# Substitutions in a minibinder against a bacterial acyl-CoA thioesterase

The target was a bacterial acyl-CoA thioesterase.

Target sequence: MTAKKSAEGHPAPLTHTTRVTVRFKEADALGIVWHGNYVTYLEDARQELGVRIGLSYEDFLDQGYFAPLVDLKIQYKAPARYGDKLDVTATMHYADVPKLVTSYELRRARDGMLLATAETTQVLTTRQGELVLNFPPFFDKVRQAWLRGEIKGGAAQPSPFA

Starting binder: GPEGPIVDSAYYRNDRYPVELEAYYNKKGEAVSDIRVYRVDRRGNLHLLSYQRVLLRGDDPKEAFDELVDLVLRVYLGIR

A model of the two together, with the target as the first chain:
Amino acid sequence: MTAKKSAEGHPAPLTHTTRVTVRFKEADALGIVWHGNYVTYLEDARQELGVRIGLSYEDFLDQGYFAPLVDLKIQYKAPARYGDKLDVTATMHYADVPKLVTSYELRRARDGMLLATAETTQVLTTRQGELVLNFPPFFDKVRQAWLRGEIKGGAAQPSPFA
Amino acid sequence: GPEGPIVDSAYYRNDRYPVELEAYYNKKGEAVSDIRVYRVDRRGNLHLLSYQRVLLRGDDPKEAFDELVDLVLRVYLGIR
Repeated sequence: MTAKKSAEGHPAPLTHTTRVTVRFKEADALGIVWHGNYVTYLEDARQELGVRIGLSYEDFLDQGYFAPLVDLKIQYKAPARYGDKLDVTATMHYADVPKLVTSYELRRARDGMLLATAETTQVLTTRQGELVLNFPPFFDKVRQAWLRGEIKGGAAQPSPFA
Repeated sequence: GPEGPIVDSAYYRNDRYPVELEAYYNKKGEAVSDIRVYRVDRRGNLHLLSYQRVLLRGDDPKEAFDELVDLVLRVYLGIR
């Protein structure tokens, strides 16, 4: 978004880095991670971020909502391999409608090499499948704290490389 | 229905889910949007499936409305 987003009421994004280890079953005979398994690494990081800020899968479920994923983009830059440890950084971006927009960087932990980038979008539904267009109270509470700068998350700084 | 100045309106249709959205200022001066989602039956008649009124948040009601339209279209009509 633009450099003036905080002046227009948009707070800095919320970020969290999750360490994961590539499992044996996630790689092919050459030790290269199958492209579909990357989705589970994104999910792990998104869930840890959600737990920290009060928007985890369990938080939605406890309040009677689902947060299904409706869009997923991944760009594969370099292969992840069996035995790698990955630092998966999830960054949630503020929205004025009830959706969850999260971007990701997957980096090899030992040297910081960027292996993939991604973005997901989730919407909210009731258990009956109706699209939720008003922020539920629990979500709105998190949103207001975010707007007031009260959520610690190491606000994303422009990377020299971003 | 709109009680104050209109911000914008939109109508979208596919074979199954016509959608109407209208943004306006209510009596309290708040920017809001009415969203109506319909289902088309086998005879072509429209049945109201969902009606929600949403407070448009942020500094620019038109921009907030556009984001709301995008969300609704993504779910009911597919990404455009």

All structures and binding effects described here were predicted by computation, and none was measured.

## 1. V54R, D59V and L71F

In simulations of the complex, the V54R/D59V/L71F candidate was predicted to bind far less favorably than the starting design, which remained the running best. Binder V54, on the fourth strand, had rested against target L133 and N134, while helix residue L71 sat among target V97, V123 and L133. Loop residue D59 had no steady partner. The candidate found no reliable pose; charge or extra bulk may have disrupted the hydrophobic fit.

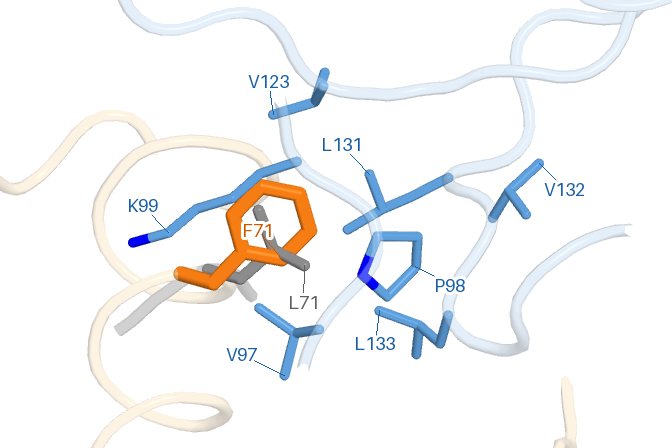
L71F laid onto the earlier pose, with the old side chain gray, the new one orange, and target residues including V97, V123 and L133 blue. Dashes in these pictures mark polar contacts in a single prediction; a bond that most other predictions lack is treated as absent in the text.

## 2. R53E

The R53E candidate was predicted to keep about the affinity of the running best, and was not carried forward. This fourth-strand position hydrogen-bonded to target N134 through its backbone with either side chain, which probably explained why reversing the charge mattered so little. Binder L68 lost its contact with target V97 at no evident cost.

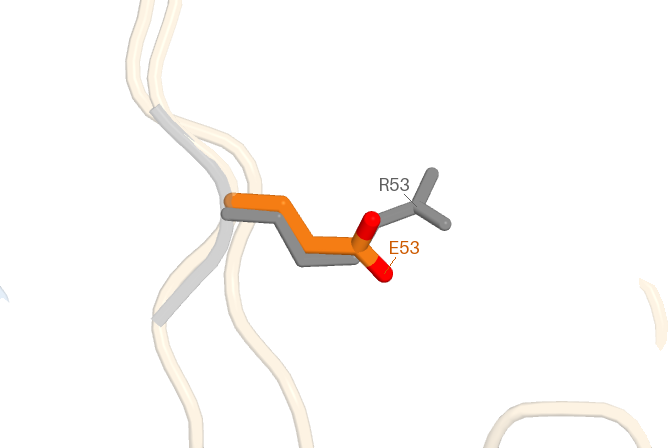
R53E, with no target residue near enough to be drawn.

## 3. Q52F

Making Q52F was expected to compromise binding severely. On the binder's fourth strand, Q52 had lain against target L133 and hydrogen-bonded to the backbone of L131 and L133. A phenyl ring cannot make those bonds, a likely reason that no convincing pose emerged.

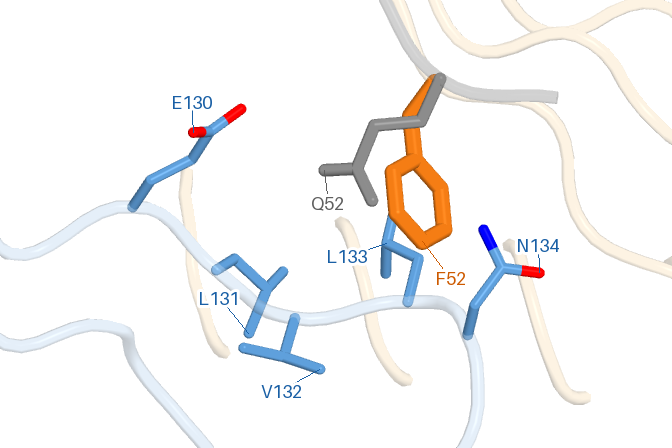
Q52F laid onto the earlier pose, beside target E130 through N134.

## 4. Q52M, D70E and L71Q

Predicted binding after Q52M, D70E and L71Q was much weaker, and the pose was uncertain. Methionine removed the amide that had bonded to the target backbone, while glutamine at 71 put a polar group where leucine had met hydrophobic side chains. Either could have been costly. The helix residue D70 had only grazed target K99, making it a less obvious suspect.

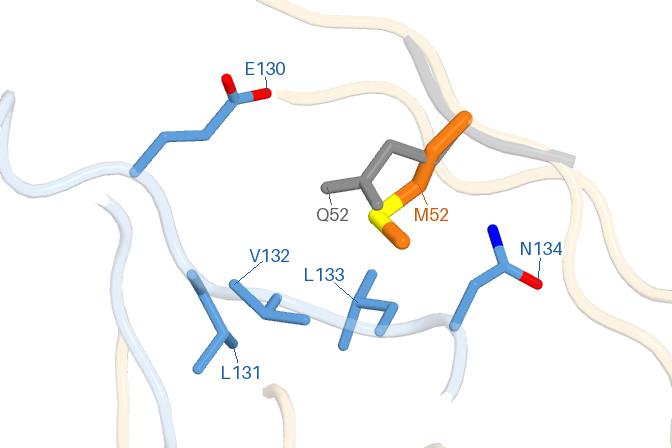
Q52M laid onto the earlier pose, beside target E130 through N134.

## 5. Y76E

In simulations, the Y76E candidate was predicted to bind less favorably than the running best. The tyrosine, on the binder helix, had leaned against target L131, whereas the glutamate variant could not be placed reliably. A carboxylate was presumably a poor replacement for an aromatic ring beside that leucine.

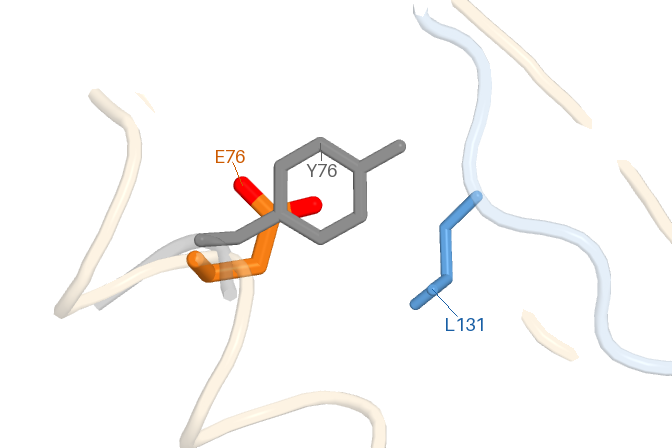
Y76E beside target L131.

## 6. Q52Y, V72L and R74L

With Q52Y, V72L and R74L, the binder was expected to lose affinity. On its helix, V72 had touched target L133 and R74 had touched target V70. No dependable pose showed what the replacements did. Losing the Q52 amide was a plausible cause, given the effect of Q52F alone, though the helix substitutions could have contributed.

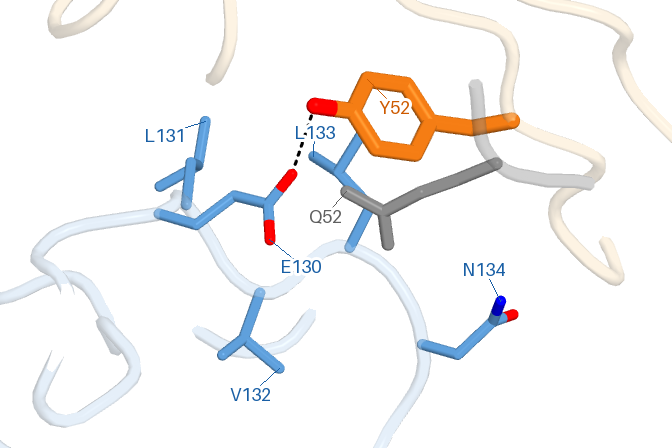
Q52Y beside target E130 through N134.

## 7. S50M, R57M and L71H

Making S50M, R57M and L71H was predicted to impair binding greatly. They removed the strand serine that hydrogen-bonded to target E130, the loop arginine that lay against target D96 and R143, and the leucine in the hydrophobic patch. Polar histidine seemed ill suited to that patch, but the pose was unresolved and the three effects could not be separated.

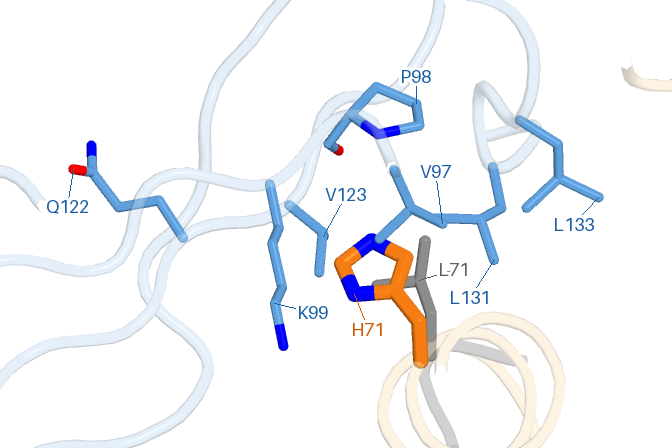
L71H laid onto the earlier pose, among target residues including V97, V123 and L133.

## 8. Q52E, V54A and L68M

Computed binding after Q52E, V54A and L68M was weaker, with no settled pose. All three original residues had touched target L133, and L68, on the helix, also reached target V97. Glutamate resembles glutamine in shape but cannot donate a side-chain hydrogen bond, and alanine covers less surface than valine. Either deficit, or the more flexible methionine, might have loosened the fit.

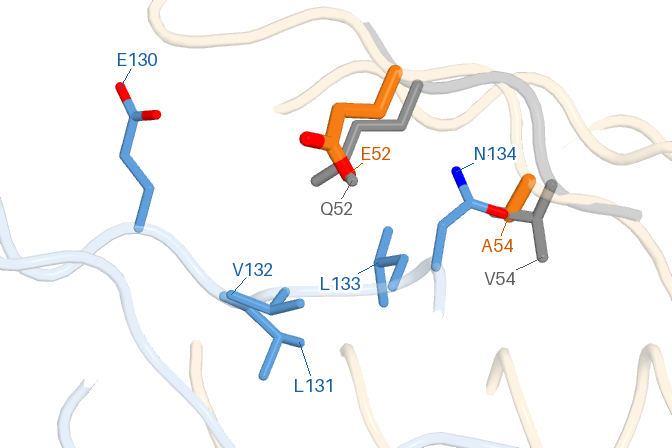
Q52E and V54A beside target E130 through N134.

## 9. S50K and V54I

In the modelled complex, the S50K/V54I candidate bound far less favorably than the running best. Lysine might have complemented target E130, the partner of S50, and isoleucine added just one carbon next to target L133 and N134. No trustworthy pose formed, and the old contacts did not explain so large a loss.

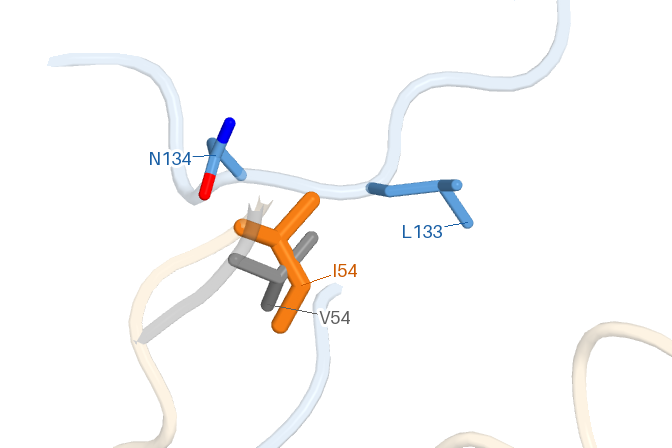
V54I beside target L133 and N134.

## 10. Q52A and R74W

The Q52A/R74W candidate was predicted to lose much affinity, leaving the starting design as the running best. Alanine gave up the side-chain bonds to the target backbone, and tryptophan added bulk where arginine had met target V70. The pose was again uncertain. Large and small replacements at 52 had both accompanied losses, suggesting a need for glutamine's particular chemistry.

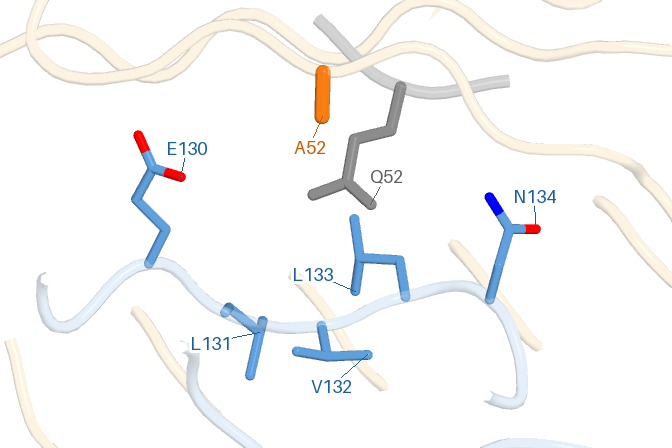
Q52A beside target E130 through N134.

## 11. I35V and E63R

Making I35V and E63R was predicted to improve binding greatly, and this candidate became the running best. On the third strand, valine kept isoleucine's contact with target L133. On the helix, E63 had lacked a steady partner, and R63 just brushed target E8. Elsewhere, binder L55 gained a backbone hydrogen bond to target N134, and binder R57 a salt bridge to target D140. A smaller side chain at 35 or a positive charge near acidic target residues may have let the binder seat better, but neither substitution was tried alone.

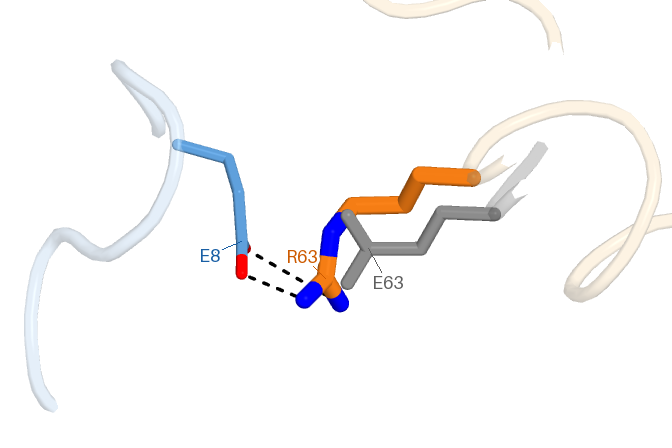
E63R beside target E8.

## 12. R57K

Predicted binding after R57K was about the same, so arginine stayed. Lysine preserved this loop position's salt bridge to target D140 and its contacts with F135 and the like-charged R143, losing only the contact with D96. A long, positive side chain of either kind appeared sufficient.

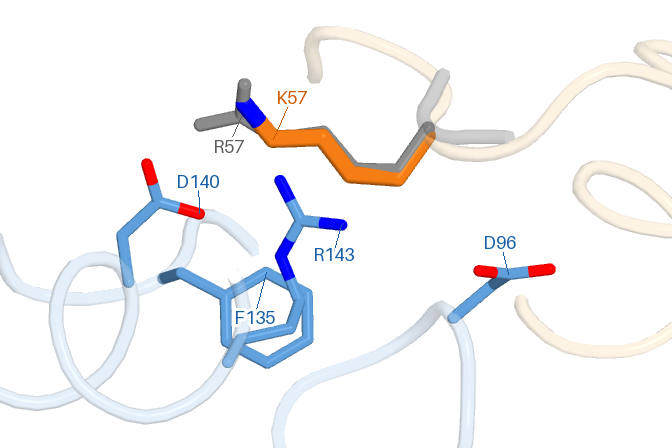
R57K among target D96, F135, D140 and R143.

## 13. R74L

In simulations, the R74L candidate was predicted to bind more favorably than the running best, and replaced it. By this stage, the helix arginine only skimmed target V70, D71 and T121. Leucine settled against V70, and binder R80 gained a salt bridge to target D71. The hydrophobic match and the new ion pair may both have helped. This also hinted that R74L had not caused the loss in candidate 6, although the background differed.

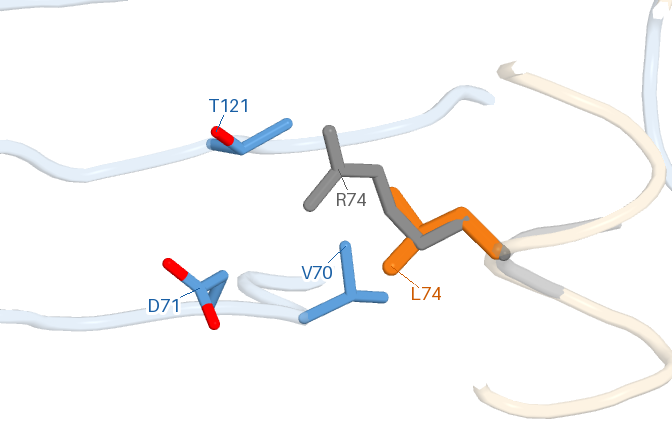
R74L beside target V70, D71 and T121.

## 14. V54T

The V54T candidate was expected to lose a great deal of affinity and was set aside. Threonine still touched target L133 but no longer packed against N134. Binder R57 also lost its packing with target R143, as did binder V72 with target L133. Because threonine nearly matches valine in shape, the result suggested that a hydroxyl was poorly tolerated at this strand position.

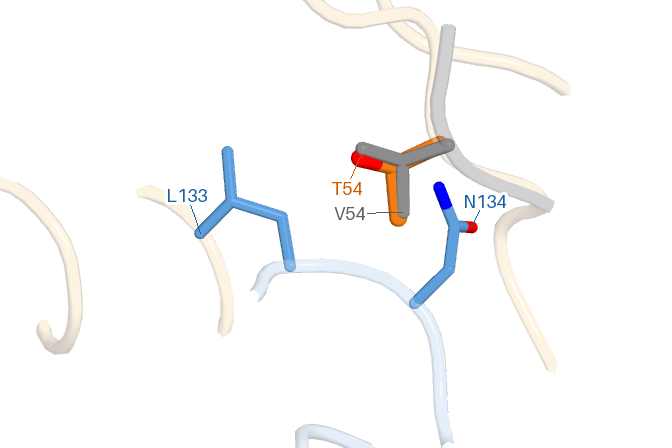
V54T beside target L133 and N134.

## 15. Y11R, P18A and G58S

Computed binding after Y11R, P18A and G58S was stronger, and all three were kept. Positions 11 and 18, on the first two strands, made no steady target contact before or after. In the loop, G58 had scarcely reached target D96, whereas serine lay against it and formed a hydrogen bond. Binder A64 also came against D96, and binder E67 hydrogen-bonded to target H10. In exchange, binder R57 lost its packing with target D96 and F135, and binder V75 with target V123. The serine offered the most direct explanation, but its contribution was not isolated.

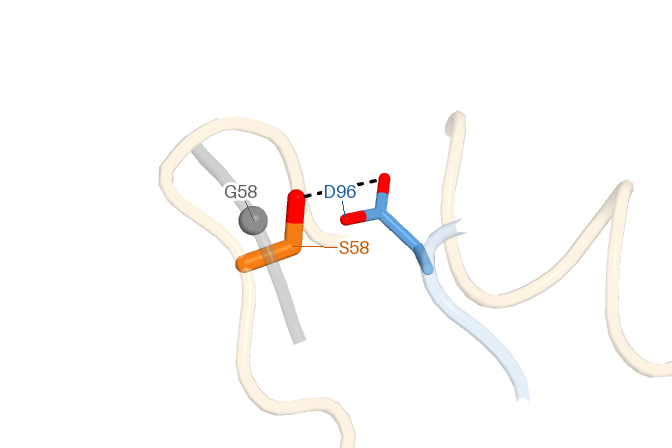
G58S beside target D96.

## The final design and what the target favored

Candidate 15 was the best overall, carrying Y11R, P18A, I35V, G58S, E63R and R74L, and was predicted to bind far better than the start.

Final binder: GPEGPIVDSARYRNDRYAVELEAYYNKKGEAVSDVRVYRVDRRGNLHLLSYQRVLLRSDDPKRAFDELVDLVLLVYLGIR

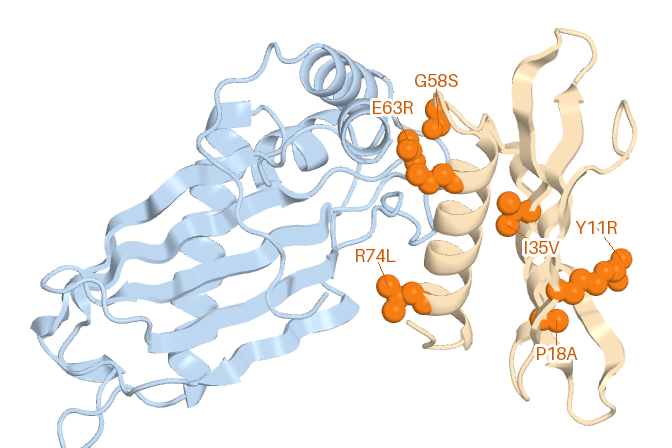
The whole final complex, with the target pale blue, the binder pale orange and the side chains that differ from the start as orange spheres.

The predictions favored hydrophobic cover over target V97, V123, L131 and especially L133, supplied by binder V35, V54, L68, L71, V72, V75 and Y76, with leucine at 74 extending it to target V70. Alongside this, they favored glutamine at 52 bonding to the target backbone, and backbone bonds from binder 53 and 55 to target N134.

Around that core, the preferred design complemented acidic target residues: arginine at 57 met D140 (lysine served about as well), S58 and R63 met D96, and R80 met D71. The support for V35, S58 and R63 came only from combined substitutions.

The clearest things to avoid, by these predictions, were phenylalanine in place of Q52, a hydroxyl at 54 and a carboxylate at 76. Every other candidate that replaced Q52, V54 or L71 also fared worse, though always with several substitutions at once, so the predictions favored keeping an amide at 52, valine at 54 and leucine at 71.